# Shaping a minibinder for a death domain protein

The binder covers a largely hydrophobic, helical surface, edged by charged residues and loops, on a death domain-containing protein from Oncorhynchus. All structures and binding effects described here are computed predictions, not measurements.

Target sequence: MDSSMYLYDVPPVLMEKFCKIIDSGDDSLGWRGLAARIVPSWTEVRRAERLEAIGKSPTRELIWSWAQQNKTVGDLVKVLEDMAHGRLLVMS

Starting 91-residue minibinder: MEILRRALARVEDAWERAMVYLLMPAMVNLIELVARVREAKRRGESPEELLRKIEKLHRHIREQAEELYRRFGDELHLEFIRELDREKARA

Backbone model:
């Protein structure tokens, strides 16, 4: 899978597994950490909160909205790398 | 976490790289939950909610690593799964 592949072209089964991990994470590695990096508006955060409250995936909503901006797998790598470095720094 | 750092040094697929960056801190989170279970037990507090979180997180991490092994074939993903199961067992 090339880094230039658009997120909306990623096989749904792979994207769903990704969402399950983020949805299960705590604040810094959870959907709120993702939202802090890809969503500029607290209105979208509030929508994700409502989805979580009814048992739906907030990550799926956030990722789908971001993908509509023509974001790629390479863009996702950069976001996840930044989240990983922030978390691992705290661990030490 | 040496296993995942070694994977990043040789993995070229973009999705595989993304998932390694996802799984490194997810394993740290699992280790922290295990430590919290052990502390709750020492204090005589119920660890039941923490154990439920561990079961859920372990399952999702494990399923992702299994998919990476199935799709990409790198044995480092199997090494990661063995480490993941060892850490969970400490709860």
């Amino acid at each position: 899978m090339d880094s230039s592949m658009y997120l909306y072209d990623v096989p749904p089964v792979l994207m769903e597994k990704f969402c399950k991990i983020i949805d299960s994470g705590d604040d810094s590695l959870g959907w709120r950490g993702l939202a802090a990096r890809i969503v500029p508006s607290w209105t979208e955060v509030r929508r994700a909160e409502r989805l979580e409250a009814i048992g739906k995936s907030p990550t799926r909503e956030l990722i789908w909205s971001w993908a509509q901006q023509n974001k790629t797998v390479g863009d996702l790598v950069k976001v996840l790398e930044d989240m990983a470095h922030g978390r691992l720094l705290v661990m030490s | 976490m040496e296993i995942l750092r070694r994977a990043l040094a040789r993995v070229e697929d973009a999705w595989e790289r993304a998932m390694v960056y996802l799984l490194m801190p997810a394993m740290v989170n699992l280790i922290e939950l295990v430590a919290r279970v052990r502390e709750a037990k020492r204090r005589g507090e119920s660890p039941e909610e923490l154990l439920r979180k561990i079961e859920k997180l372990h399952r999702h991490i494990r399923e992702q690593a299994e998919e990476l092994y199935r799709r990409f074939g790198d044995e480092l993903h199997l090494e990661f799964i063995r480490e993941l199961d060892r850490e969970k067992a400490r709860a």

Each step makes replacements in the incumbent, the best binder so far.

## The hydrophobic center and its borders

What happens with arginine in place of Gln64, a helix 3 residue resting on target Ile21? The calculation strongly disfavors it. Arginine keeps that contact but approaches target Lys17, so repulsion between positive charges is a likely cause.

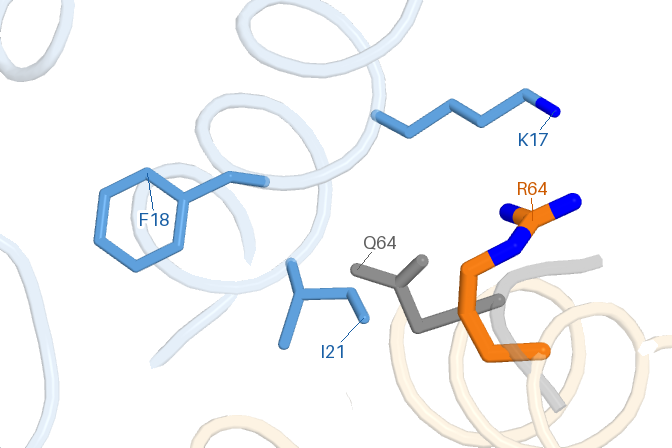
Arginine (orange) in place of Gln64 (gray), with target Lys17, Phe18 and Ile21 (blue). Dashes in these pictures mark polar contacts in a single prediction; a bond that most other predictions lack is treated as absent in the text.

How about isoleucine in place of Leu22, which meets target Phe18, Ile21 and Ile22 from helix 2, plus aspartate in place of Glu67, which touches target Leu14 and Lys17? The pair underperforms badly in silico. Isoleucine adds target Leu80, while aspartate forms a salt bridge with Lys17 but leaves Leu14. Altered branching or shorter reach could be responsible.

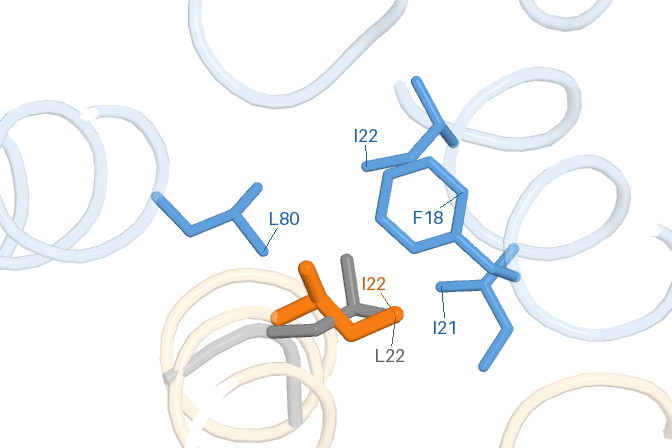
Isoleucine in place of Leu22, with target Phe18, Ile21, Ile22 and Leu80.

Binder Ala14 touches target Ser3 and Val73 and shares a backbone hydrogen bond with target Met1, while binder Met24 grazes target Leu88. What follows from leucine in place of Ala14 and tyrosine in place of Met24? A large destabilization is predicted. Leucine adds target Asp2 but loses the hydrogen bond, and tyrosine finds no lasting partner. Extra bulk may displace the target's N-terminus.

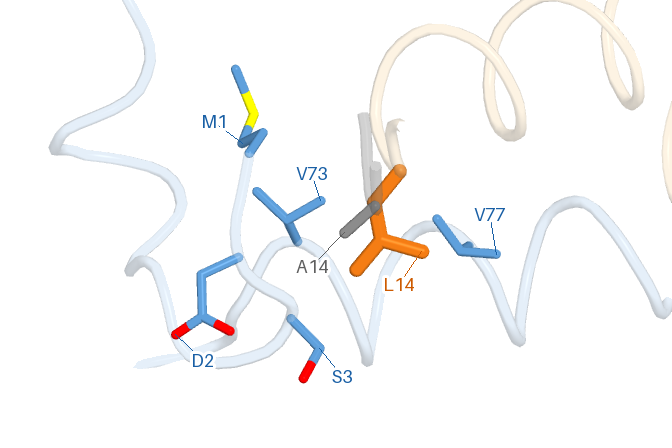
Leucine in place of Ala14, with target Met1, Asp2, Ser3 and Val73.

What about phenylalanine in place of Leu22, against target Phe18, Ile21 and Ile22, with histidine in place of Arg71, against target Leu14? This step is heavily disfavored by the calculation. No reliable binding arrangement emerges, so crowding by the new phenyl ring is only a guess.

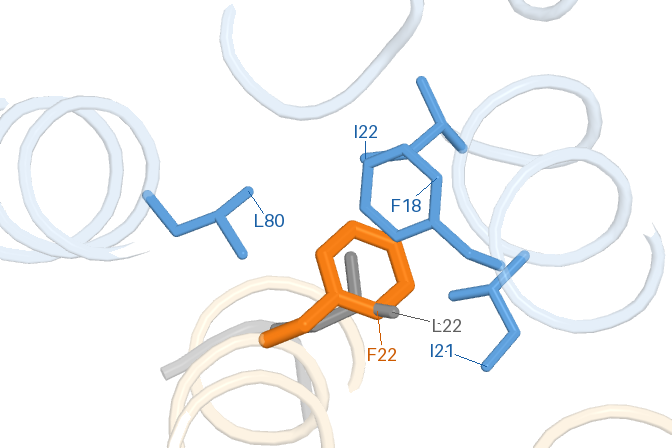
Phenylalanine in place of Leu22, with target Phe18, Ile21, Ile22 and Leu80.

How does glutamate fare in place of Ile61, which skims target Ile21 from helix 3? It underperforms in silico. The binder shifts, and glutamate forms a salt bridge with target Arg87. Binder Ala18, Met19 and Pro25 lose hydrophobic contacts, which may outweigh the gains.

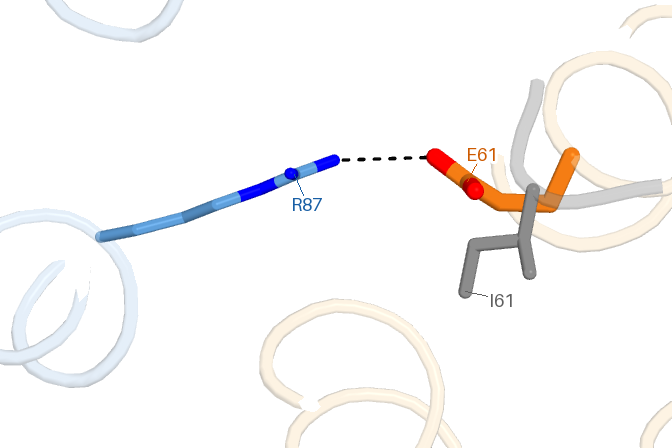
Glutamate in place of Ile61 near target Arg87, with the old binder overlaid on the new pose.

What if isoleucine in place of the central Leu22 comes with asparagine in place of Gln64, a neighbor of target Ile21? The combination is predicted to destabilize the complex. Isoleucine again adds target Leu80, and asparagine hydrogen-bonds to the backbone of target Lys17. Suspicion falls on the recurring isoleucine, although it is not tested alone.

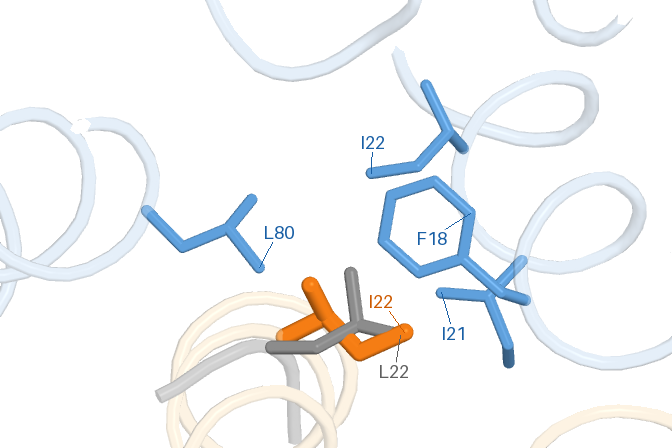
Isoleucine in place of Leu22, beside target Phe18, Ile21, Ile22 and Leu80.

## The target's Asp26 loop and the binder's scaffold

Does alanine in place of binder Leu76, a helix 4 residue with no steady hold on the target, matter? It is favored by the calculation and joins the incumbent. Alanine also lacks a partner, but binder Met24 settles against target Leu88 and binder Asn29 hydrogen-bonds to the backbone of target Asp26. The effect seems indirect, perhaps through adjusted helix packing.

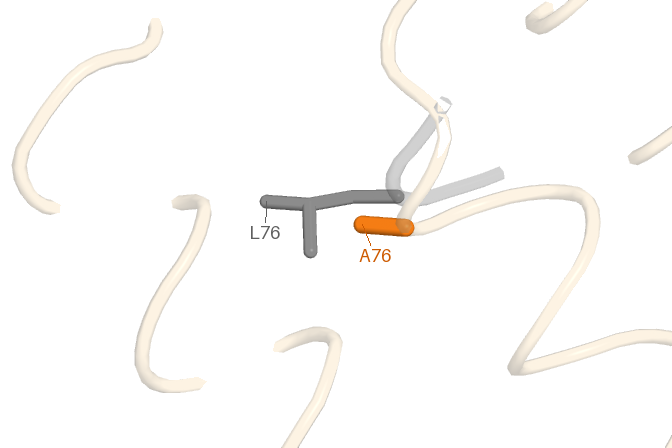
Alanine in place of binder Leu76, with no target residue near enough to draw.

Binder Val28 touches target Met91, and binder Asn29 hydrogen-bonds to target Asp26. What comes of aspartate in place of Val28 and glutamine in place of Asn29? The pair outperforms the incumbent in silico, and both are kept. Aspartate only brushes target Arg87 and Leu88, while glutamine holds the Asp26 backbone and lies against target Gly25 and Leu29. Its longer reach may suit this loop, though either replacement could be responsible.

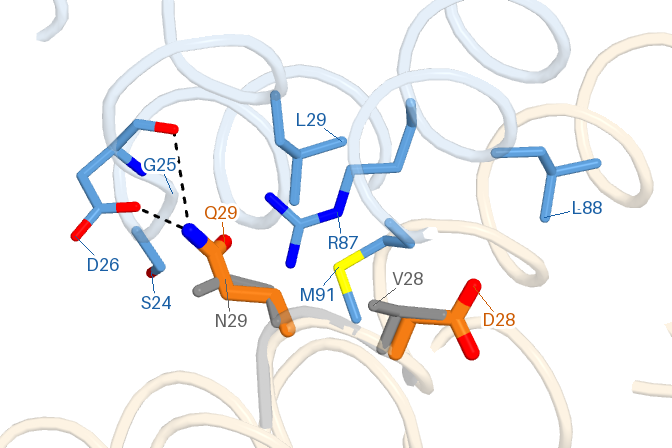
Glutamine in place of Asn29 and aspartate in place of Val28, with target Gly25, Asp26, Leu29, Arg87 and Leu88.

What about alanine in place of Pro25, which contacts target Leu29, Ala84 and Arg87, with tyrosine in place of His77, off the interface? Together they are predicted to stabilize the complex, and both carry forward. Alanine meets target Met83 and Ala84, while tyrosine makes no lasting contact. Binder Ala26 reaches target Leu29, and binder Lys53 forms a salt bridge with target Asp26. Removing proline may relax helix 2, but tyrosine could contribute too.

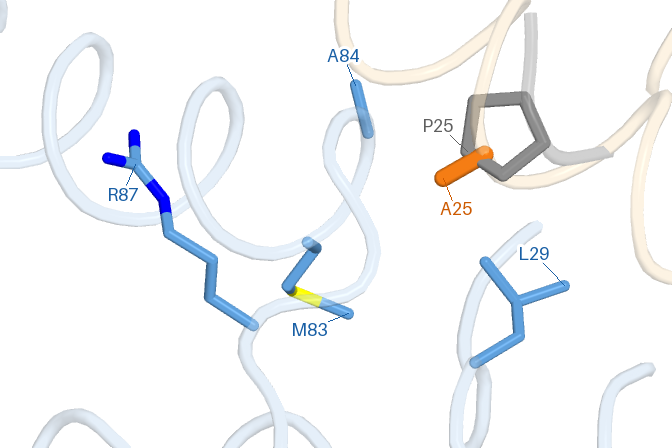
Alanine in place of Pro25, with target Leu29, Met83, Ala84 and Arg87.

## Around target Val77 and the N-terminus

Binder Trp15 nestles among target Met1, Val10, Leu14, Met15, Phe18, Val73 and Leu76, and binder Ala18 touches target Val77. What happens with threonine in place of Trp15 and valine in place of Ala18? The design underperforms by a wide margin in silico. Valine adds target Val73 and Leu76, but threonine hardly reaches the surface, probably leaving the tryptophan's hydrophobic pocket unfilled.

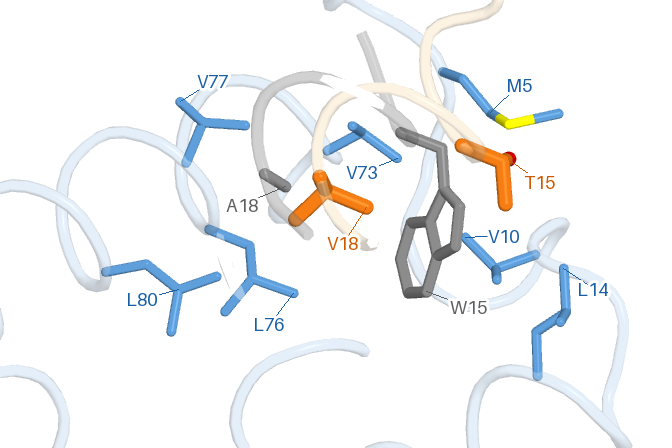
Threonine in place of Trp15 and valine in place of Ala18, with target Val10, Leu14, Val73, Leu76 and Val77.

How about lysine in place of Arg17, which leans on target Val77, and glutamate in place of Arg36, which grazes target Asp26? The calculation finds little difference, and the incumbent stays. Lysine preserves the Val77 contact. Glutamate sits near the similarly charged Asp26, which loses its salt bridge to binder Lys53, apparently at little net cost.

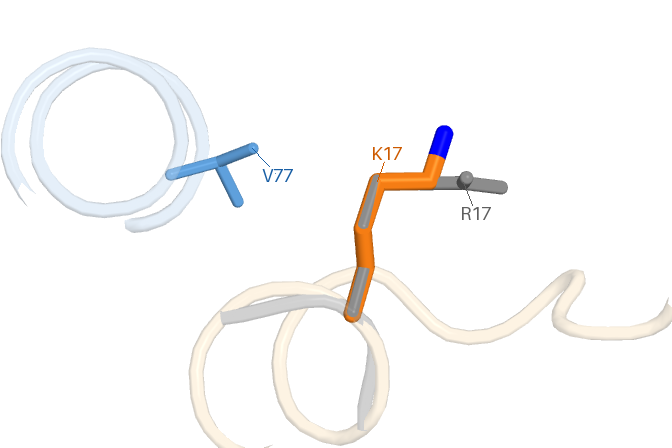
Lysine in place of Arg17, with target Val77.

What follows from leucine in place of Ala18, against target Val77, with lysine in place of Arg5, off the interface in helix 1? The step is disfavored by the calculation. Lysine remains unengaged, while leucine adds target Phe18, Leu76 and Leu80. Binder Trp15 loses target Val73 and Leu76, suggesting that the larger neighbor crowds it.

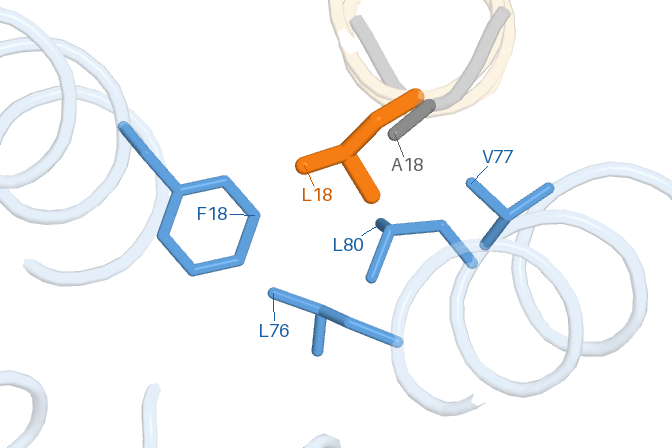
Leucine in place of Ala18, with target Phe18, Leu76, Val77 and Leu80.

## Along binder helices 2 and 3

Does leucine in place of Ile31, which has no regular target partner, change anything? The design performs about the same in silico and is not kept. Leucine also stays off the target, and the lost contacts of binder Ala26 and Lys53 seem to matter little.

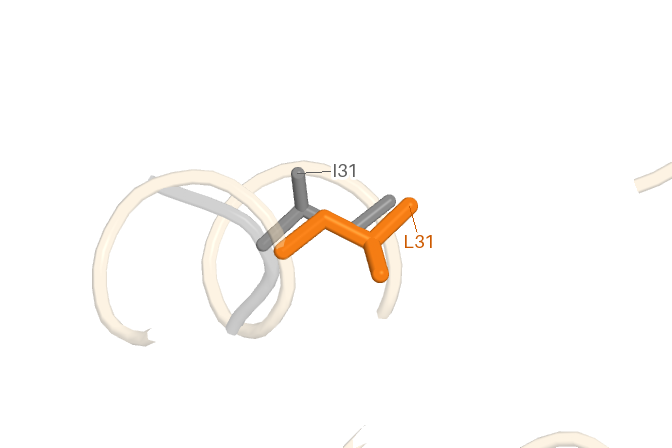
Leucine in place of Ile31, with no target residue near enough to draw.

What about phenylalanine in place of Met19, which rests on target Phe18, plus lysine in place of Glu67, alongside target Lys17? They are predicted to destabilize the complex greatly. The ring adds target Lys17 and Ile21, and the new lysine puts positive charge close to Lys17. Crowding, repulsion or both may be at work.

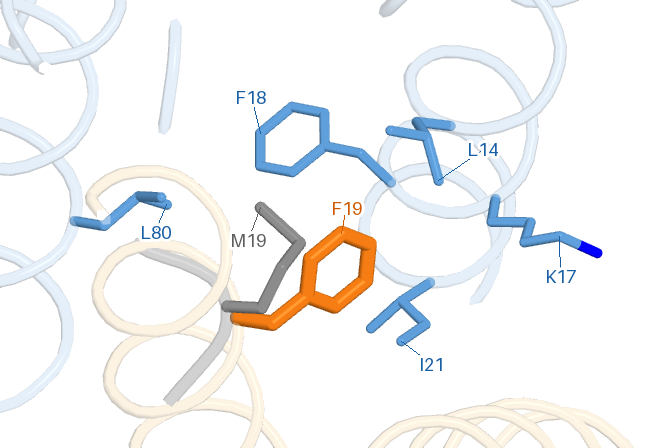
Phenylalanine in place of Met19, with target Lys17, Phe18 and Ile21.

What if lysine in place of Glu67 instead accompanies leucine in place of Tyr21, which spans target Val77, Leu80, Glu81 and Ala84? This pair underperforms in silico. Lysine still touches target Lys17, and leucine retains only Leu80 and Glu81. Reduced coverage is a plausible cause, though the charge reversal may share the blame.

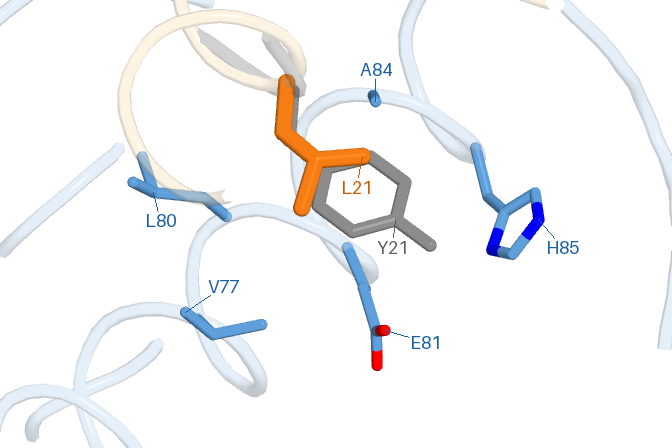
Leucine in place of Tyr21, with target Val77, Leu80, Glu81 and Ala84.

How does arginine fare in place of Lys41, which lies off the interface? Predicted binding is essentially unchanged, so the incumbent remains. Arginine keeps the charge and gains no target contact, which likely explains the tie.

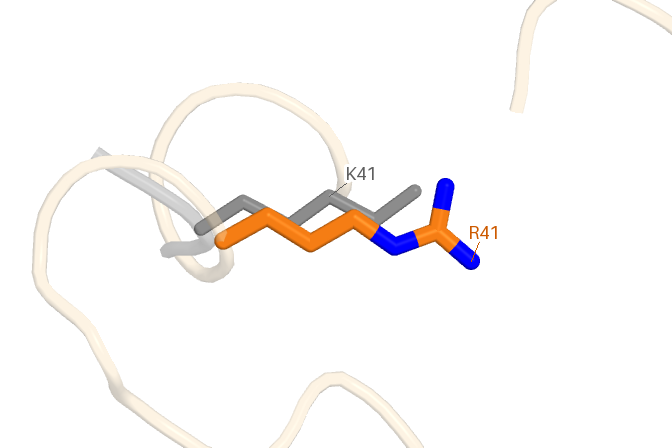
Arginine in place of Lys41, with no target residue near enough to draw.

## The whole interface

The best design carries alanine in place of Pro25, aspartate in place of Val28, glutamine in place of Asn29, alanine in place of Leu76 and tyrosine in place of His77. It far outperforms the starting binder in silico.

Final sequence: MEILRRALARVEDAWERAMVYLLMAAMDQLIELVARVREAKRRGESPEELLRKIEKLHRHIREQAEELYRRFGDEAYLEFIRELDREKARA

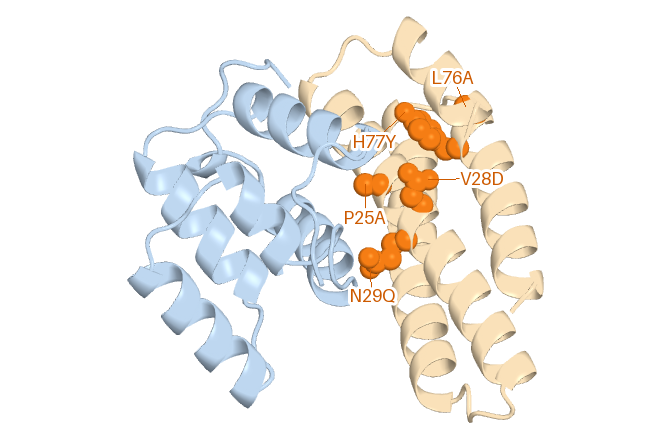
The final complex, with the target pale blue, the binder pale orange and the replaced side chains as orange spheres.

The predictions favor a hydrophobic face on binder helix 2: a large aromatic at position 15, tyrosine at 21, leucine at 22 and flexible methionine at 19, with small residues at 14 and 18. Toward the target's Asp26 loop, they favor alanine at 25 and a long, hydrogen-bonding amide at 29, accompanied by aspartate at 28 and, in the scaffold, alanine at 76 and tyrosine at 77. Most of these preferences are inferred from paired replacements.

The predictions argue against positive charge at binder positions 64 and 67 near target Lys17, glutamate at 61, and added bulk around binder Trp15. Extra contacts alone do not ensure better predicted binding, especially when existing hydrophobic packing is lost.